A binder for this site on the ribosome hibernation promoting factor HPF of Sedimentisphaera has a mixed surface to satisfy. A few hydrophobic side chains lie among loops rich in glycine and acidic residues, so the binder must cover nonpolar groups while leaving charges and exposed backbone either paired or in water. All structures and binding effects described here are computed, not measured.

Target sequence: MELKLTGRHFEVTRGIKEHVELKANKLPKFYSSVESIETIIDGGEGKTTKVEVITKGGHNPPLVVKVQGEEDDNLFKIIDEAFEKAERQLKKIKEKERNPMHAG

Starting binder sequence: MSEEERRRELRYYKEVIRETKKAAKARDKEAVKRIIEILTEAIKKRESPEADYALFRAYKAYERLKKEEAEEESQ

Modelled complex:
Amino acid sequence: MELKLTGRHFEVTRGIKEHVELKANKLPKFYSSVESIETIIDGGEGKTTKVEVITKGGHNPPLVVKVQGEEDDNLFKIIDEAFEKAERQLKKIKEKERNPMHAG
Amino acid sequence: MSEEERRRELRYYKEVIRETKKAAKARDKEAVKRIIEILTEAIKKRESPEADYALFRAYKAYERLKKEEAEEESQ
């Protein structure tokens, strides 16, 4: 599985990178066909912060999640919200693809 | 790390964010740049989520001041 992290208008620290990687590495638990995850953090949107999580894998178009936070919102909170949304959407994709032979 | 040390660290980085806001309000781009440099060095010595976030805030402030300066020069 490939992981990419892009910081726009700021330098990504090791701590931010490690946090994003920790969250991203959990997503295959919800949809094992995930092949790549790109996270984009944009600090140059004036008072707001944007975080995008783009997942690719399986026979699906790219899944794009976007979260926007206000000036005083903690960056790590915004990152967590983005990955929570991505998890929910991957679960929906998995349910649509569920193989009846694997149903418990 | 003791609970008291963590509280001190929290207070320190909150103060740095406040200083960043003050420098940005004064349109003091060089002060914000110095804050970025200080935070970058602090993170090399000891990373923490509070330090990472404070640095992110400083970059946001610096970027805003850069954009404002560029807009003024193009008028």
């Amino acid at each position: 599985m490939e992981l990419k992290l892009t910081g726009r208008h700021f330098e990504v620290t090791r701590g931010i990178k490690e946090h994003v990687e920790l969250k991203a590495n959990k997503l295959p638990k919800f949809y094992s066909s995930v092949e790549s995850i790109e996270t984009i953090i944009d600090g140059g949107e004036g008072k707001t912060t944007k975080v995008e999580v783009i997942t690719k894998g399986g026979h699906n178009p790219p899944l794009v999640v976007k979260v926007q936070g206000e000036e005083d919102d903690n960056l790590f909170k915004i990152i967590d919200e983005a990955f929570e949304k991505a998890e929910r959407q991957l679960k929906k994709i998995k349910e649509k693809e569920r193989n009846p032979m694997h149903a418990g | 790390m003791s609970e008291e040390e963590r509280r001190r660290e929290l207070r320190y980085y909150k103060e740095v964010i406040r200083e960043t806001k003050k420098a940005a309000k004064a349109r003091d781009k060089e002060a914000v740049k110095r804050i970025i440099e200080i935070l970058t060095e602090a993170i090399k010595k000891r990373e923490s989520p509070e330090a990472d976030y404070a640095l992110f805030r400083a970059y946001k402030a610096y970027e805003r001041l850069k954009k404002e300066e560029a807009e003024e020069e193009s008028q």

The binder is a helical protein of 75 residues that meets the target mainly through helix 3. There, binder F56 rests against target F10, G43, T49 and L75, with binder P49, D52, Y53, R57, Y59, K60, E63 and R64 making contacts around it. Binder K21 in helix 1 and E47 in a loop also reach the target. Each round edits the reference, meaning the best binder so far, which at first is the starting design.

## Round 1: positions 53, 55 and 59

In silico, the affinity of the Y53→V + L55→E + Y59→F variant declines sharply relative to the reference. Binder Y53 normally hydrogen-bonds to the backbone of target D73 and lies against target N74 and L75. Binder Y59 covers target F10 and E11, while binder L55 only grazes target T13. The variant cannot be placed reliably, so the loss cannot be traced to one edit.

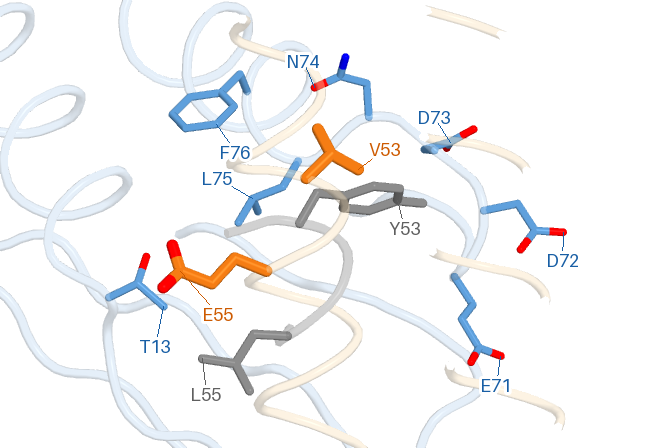
Binder edits Y53→V + L55→E near target T13, D73, N74 and L75, with old side chains gray, new ones orange and target residues blue. Each close-up shows one of several predicted models, with close polar atoms joined by dashes; the text counts only contacts that most of the models share.

## Round 2: positions 49, 53 and 60

For P49→F + Y53→H + K60→Y, predicted affinity falls steeply. In the reference, binder P49 touches target F76, and binder K60 hydrogen-bonds to the backbone of target G43, G46 and T48. A rigid tyrosine may suit that loop less well than a flexible amine does, but there is no dependable model of this complex to check.

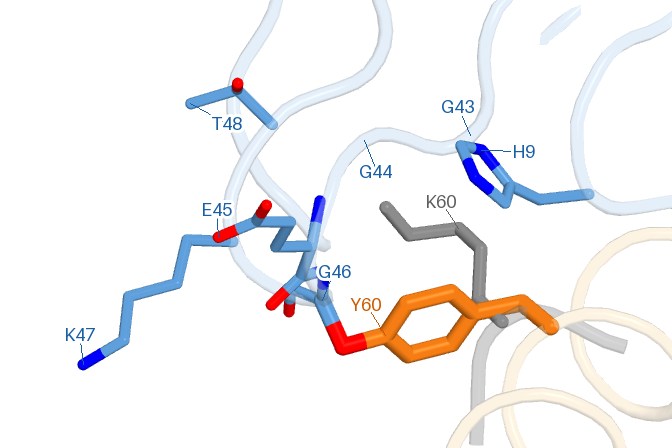
Binder edit K60→Y beside the target loop from G43 to T48.

## Round 3: positions 56 and 59

It would seem that F56→S + Y59→H leaves predicted affinity much lower. Both original rings contact target F10, and the binder's F56 also reaches target L75. Smaller, more polar replacements probably cover this hydrophobic patch poorly, although the variant's position on the target is uncertain.

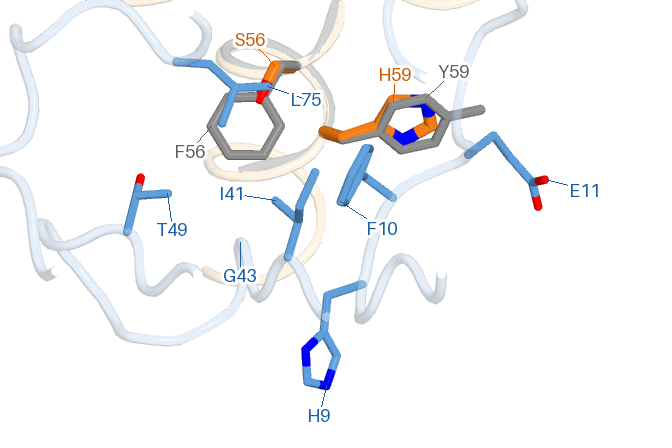
Binder edits F56→S + Y59→H, laid onto the earlier design's pose, near target F10, E11 and L75.

## Round 4: positions 10, 59 and 63

The computed affinity of L10→V + Y59→W + E63→Y improves over the reference. Binder W59 keeps the contacts with target F10 and E11, and binder Y63 reaches target F10 as well as H9, which the glutamate already touched. Broader aromatic cover of this loop is a plausible cause. Position 10, in binder helix 1, has no steady target contact before or after, but its effect is not isolated. All three edits enter the reference.

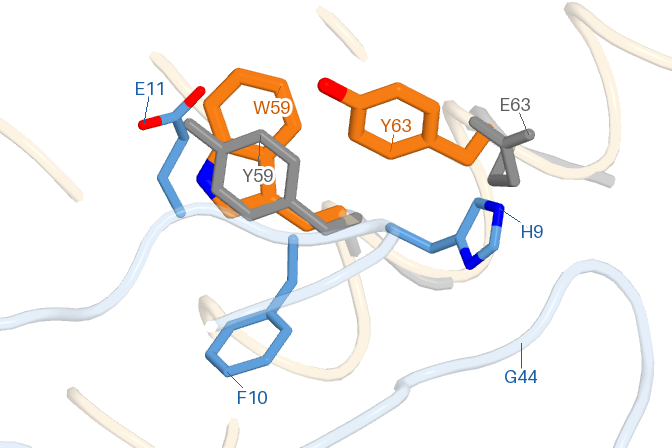
Binder edits Y59→W + E63→Y beside target H9, F10 and E11.

## Round 5: positions 52 and 63

With D52→E + Y63→N, predicted affinity falls far below the new reference. Binder D52 hydrogen-bonds to target T13 and fits against target I16 and F76. Glutamate keeps the charge but may be too long, while asparagine removes the ring that met target H9 and F10. No trustworthy bound structure emerges to separate these possibilities.

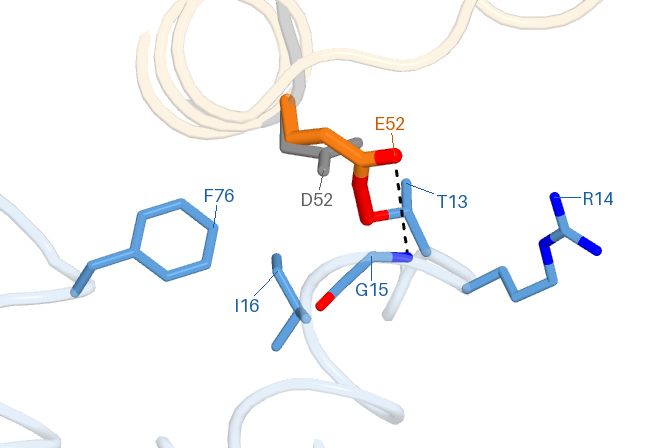
Binder edit D52→E among target T13, I16 and F76.

## Round 6: positions 53 and 60

Y53→K + K60→R appears to leave modelled affinity much lower. Binder K53 touches target F76 instead of D73, N74 and L75. Binder R60 still bonds to the backbone of target G43 and adds that of E71, but gives up bonds to target G46, T48 and T49. Binder R57 also loses its salt bridge to target E71, and a new contact between binder R64 and target G46 evidently does not compensate.

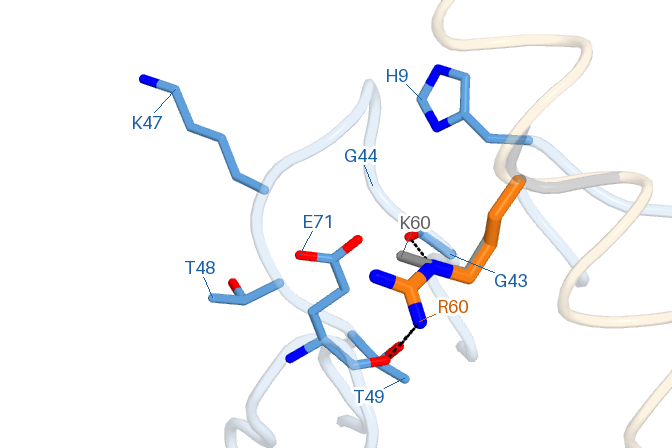
Binder edit K60→R near target G43, T48, T49 and E71.

## Round 7: positions 56 and 57

In silico, affinity declines greatly with F56→K + R57→F. The first edit puts a charge where a ring met target F10 and L75, which is likely to be costly. The second removes the arginine that formed salt bridges with target E71 and D72. The variant has no convincing bound arrangement.

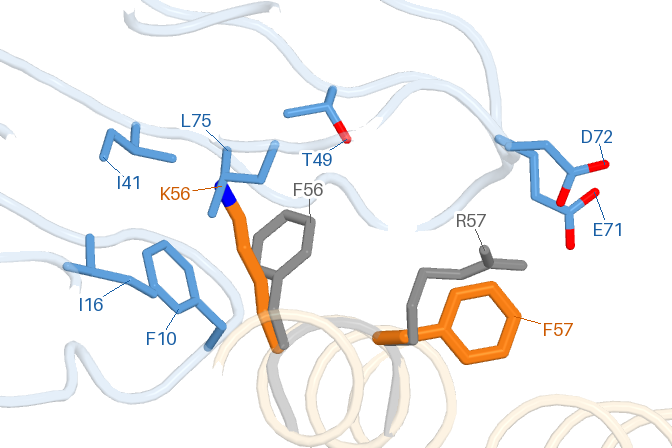
Binder edits F56→K + R57→F, laid onto the earlier design's pose, near target F10, E71, D72 and L75.

## Round 8: positions 43 and 47

For I43→M + E47→R, expected affinity drops sharply. In the binder loop, E47 forms a salt bridge with target R14 and bonds to the backbone of target G15. Arginine instead brings a like charge near R14, which may outweigh its new salt bridge to target E18 and the contacts gained elsewhere. The helix 2 edit gives up only a glancing contact with target T13.

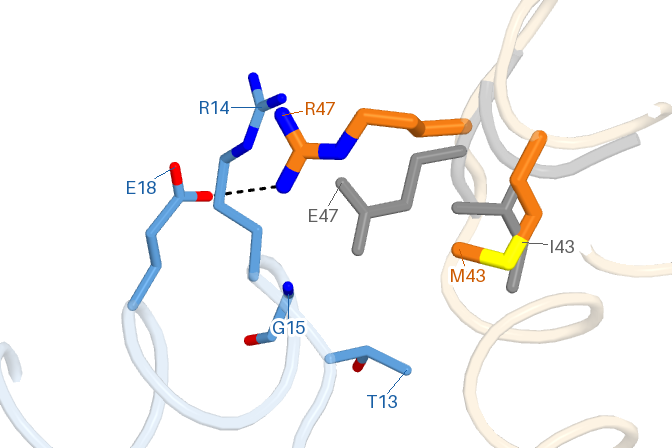
Binder edits I43→M + E47→R near target T13, R14, G15 and E18.

## Round 9: positions 55 and 64

It would seem that L55→S + R64→E leaves predicted affinity lower. Both positions remain marginal to the interface, the first near target T13 and the second near target E45 and G46. Binder Y63 even gains a hydrogen bond to target E11, so the contacts do not explain the decline.

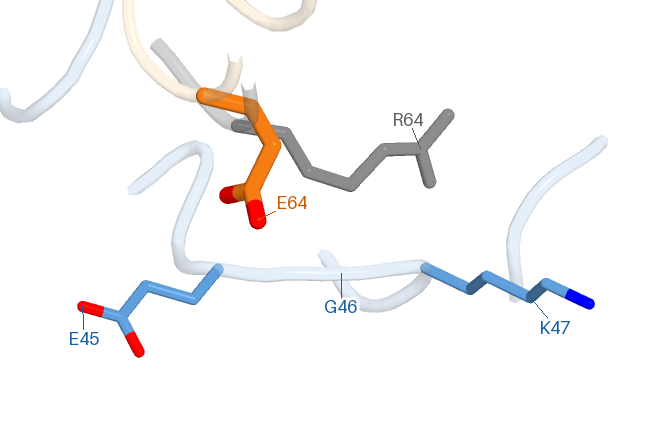
Binder edit R64→E beside target E45, G46 and K47.

## Round 10: positions 47, 56 and 57

The computed affinity of E47→H + F56→M + R57→Q declines steeply. The edits remove the charged partners of target R14, E71 and D72, and replace the ring against target F10 and L75 with a flexible chain. Without a reliable model of the complex, the share of each is unknown.

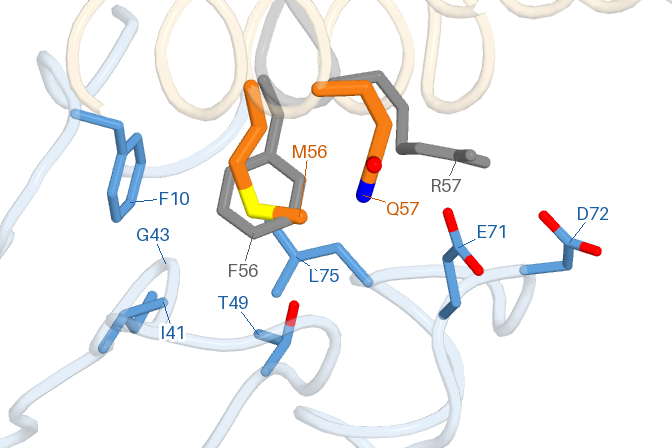
Binder edits F56→M + R57→Q near target F10, E71, D72 and L75.

## Round 11: positions 52 and 64

For D52→L + R64→Q, predicted affinity falls a long way, and the binder's placement becomes uncertain. Leucine resembles aspartate in shape but cannot make its side-chain hydrogen bond to target T13. Since binder R64 only skims target E45, G46 and K47, that bond is the likelier loss, though this remains an inference.

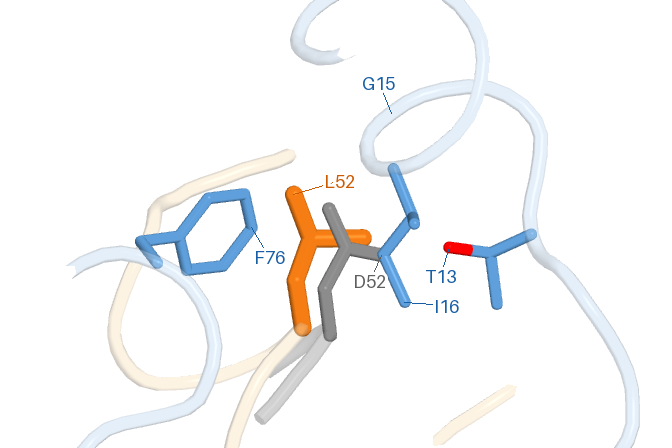
Binder edit D52→L among target T13, G15, I16 and F76.

## Round 12: positions 21, 53 and 67

K21→Q + Y53→T + K67→D appears to leave modelled affinity far lower. Binder Q21 loses the salt bridge to target D72, and binder T53 merely brushes target N74 and F76, without the tyrosine's backbone bond. Binder D67 sets a negative charge near target E45, where lysine previously lay. Any of these changes could contribute.

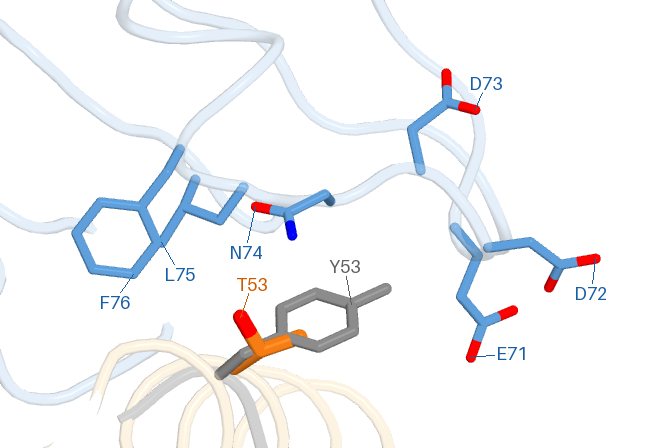
Binder edit Y53→T near target D73, N74, L75 and F76.

## Round 13: positions 47 and 52

In silico, the affinity of E47→A + D52→S declines severely. Both edits shorten acidic side chains facing the target stretch from T13 to I16. Alanine cannot form a salt bridge with target R14, and serine may not reach target T13, but the bound geometry is too doubtful to confirm this.

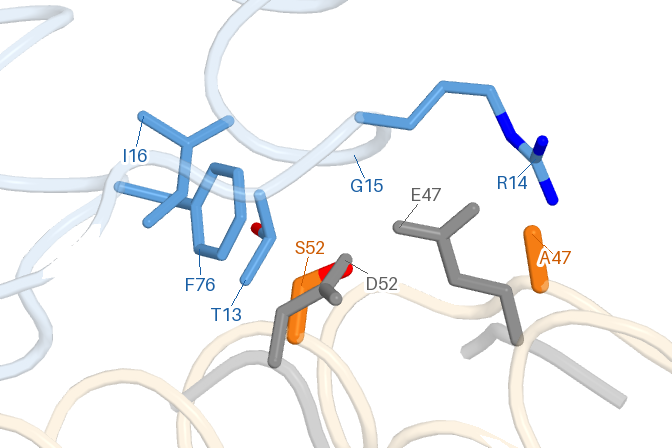
Binder edits E47→A + D52→S near target T13, R14, G15 and I16.

## Round 14: positions 56 and 60

With F56→M + K60→E, predicted affinity falls heavily, and no credible complex results. The binder again loses its ring against target F10 and L75. In addition, a glutamate carboxylate cannot donate the hydrogen bonds that lysine offers to the target loop around G43, so both edits are plausible causes.

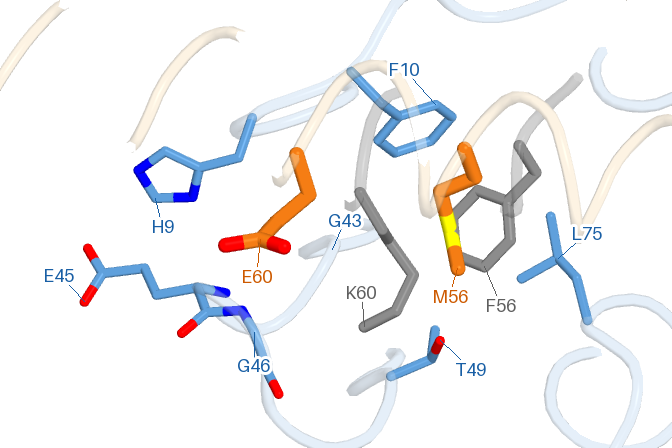
Binder edits F56→M + K60→E near target F10, G43, G46 and L75.

## Round 15: positions 53 and 57

It would seem that Y53→N + R57→M leaves predicted affinity higher. Binder N53 stays against target N74 and hydrogen-bonds to the backbone of target L75 in place of D73. Binder M57 gives up the salt bridges to target E71 and D72 and hardly meets that loop. Meanwhile, binder K60 gains a bond to the backbone of target E71 and loses those to G43 and T48.

The new backbone bonds may give a better fit, though neither edit can be credited alone. The arginine's salt bridges appear dispensable in this setting, and both edits are carried into the reference.

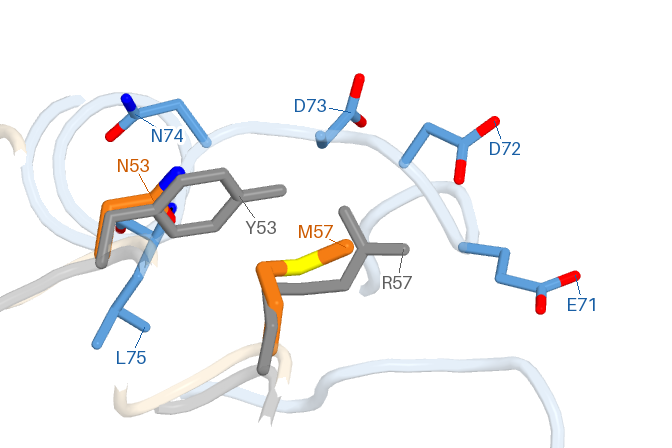
Binder edits Y53→N + R57→M beside target residues E71 to L75.

## Round 16: positions 21, 47 and 67

The computed affinity of K21→R + E47→I + K67→S is about on par with the reference. Binder R21 preserves the salt bridge to target D72. Binder I47 still leans on target R14 but loses the glutamate's polar contacts, while binder S67 adds a hydrogen bond to target E45. Gains and losses may cancel, and the edits are not kept.

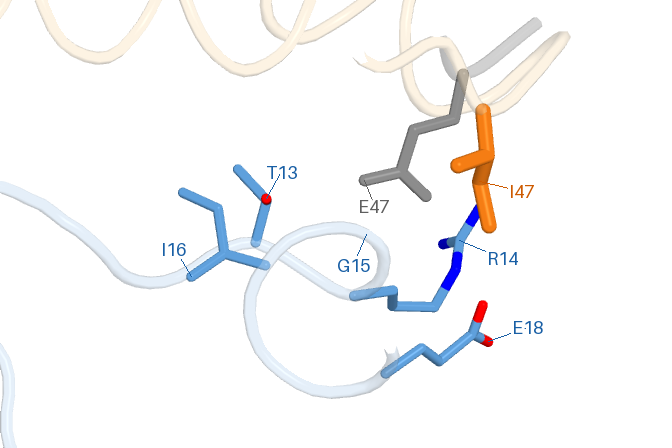
Binder edit E47→I near target T13, R14 and G15.

## Round 17: positions 49 and 62

For P49→H + Y62→F, predicted affinity stays roughly level. Binder H49 touches target H19 as well as F76, and binder position 62 still makes no lasting contact. Binder K67 gains a salt bridge to target E45, perhaps offset by contacts lost at target T13 and I16. The reference is unchanged.

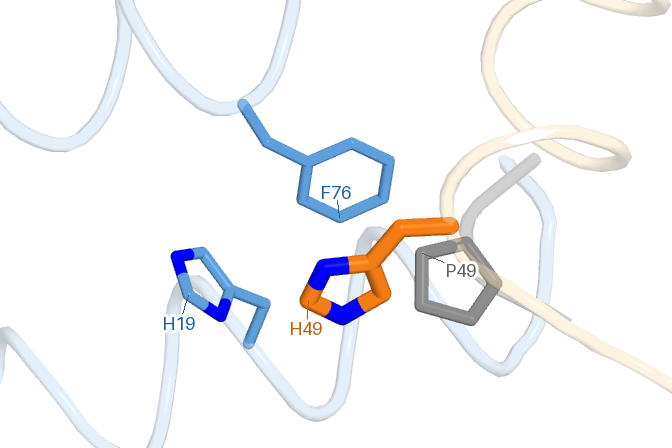
Binder edit P49→H beside target H19 and F76.

## Round 18: positions 47, 52 and 60

E47→R + D52→I + K60→Q appears to leave modelled affinity much lower. Binder R47 again pairs with target E18 at the price of a like charge near target R14. Binder I52 keeps contact with target I16 and F76 but loses the bond to T13. Binder Q60 still bonds to target T49 and trades the backbone of target E71 for G43, which suggests that the other edits may matter more.

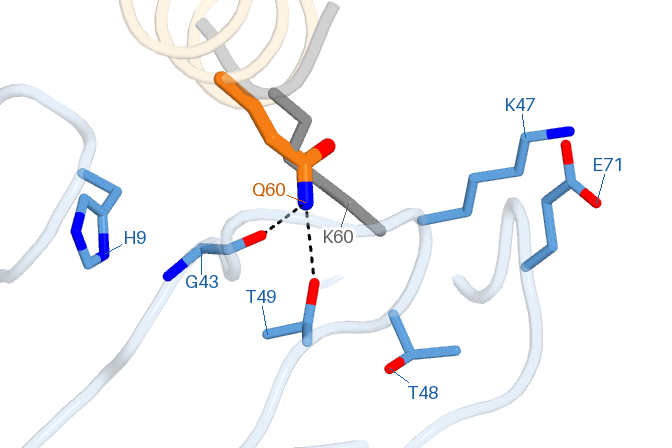
Binder edit K60→Q near target G43, T49 and E71.

## Round 19: positions 52, 55 and 63

In silico, affinity declines sharply with D52→E + L55→K + Y63→F. Binder E52 retains the bond to target T13, binder K55 gains a salt bridge to target E11, and binder F63 still meets target H9. However, E52 no longer touches target I16, and binder E47 loses contacts with target T13, R14 and G15. The longer acid may be disturbing its neighbour's fit.

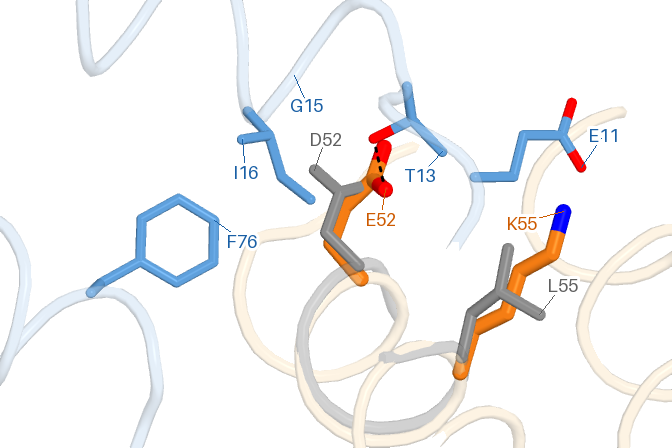
Binder edits D52→E + L55→K near target E11, T13, I16 and F76.

## The resulting design

The best design overall comes from round 15 and carries L10→V + Y53→N + R57→M + Y59→W + E63→Y. It is predicted to bind far better than the starting design, and its interface is modelled with confidence.

Final binder sequence: MSEEERRREVRYYKEVIRETKKAAKARDKEAVKRIIEILTEAIKKRESPEADNALFMAWKAYYRLKKEEAEEESQ

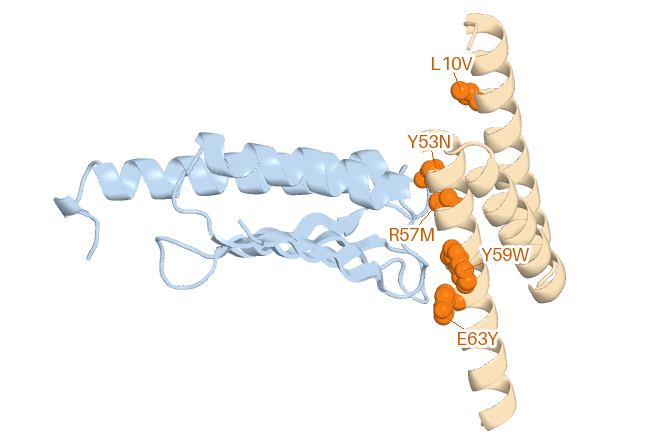
The final complex, with the target pale blue, the binder pale orange and side chains that differ from the start shown as orange spheres.

Because every round combines edits, the preferences at single positions are inferred. The predictions favor an aromatic face on binder helix 3, with F56 against target F10 and L75, W59 over target F10 and E11, and Y63 beside target H9. Around it they favor well-placed hydrogen-bonding groups: a short acid at binder position 52 for target T13, asparagine at 53 for the backbone of target L75 (together with methionine at 57), and lysine at 60 for target T49 and the backbone of target E71.

The edges appear more tolerant. In the combinations tried, binder position 21 accepts lysine or arginine opposite target D72, position 47 glutamate or isoleucine against target R14, position 49 proline or histidine at target F76, and position 67 lysine or serine at target E45.

The predictions argue against placing positive charge beside target R14 or negative charge beside target E45. They also disfavor every variant tried that replaces binder D52, F56 or K60, even when the new side chain keeps the same charge or hydrophobic character.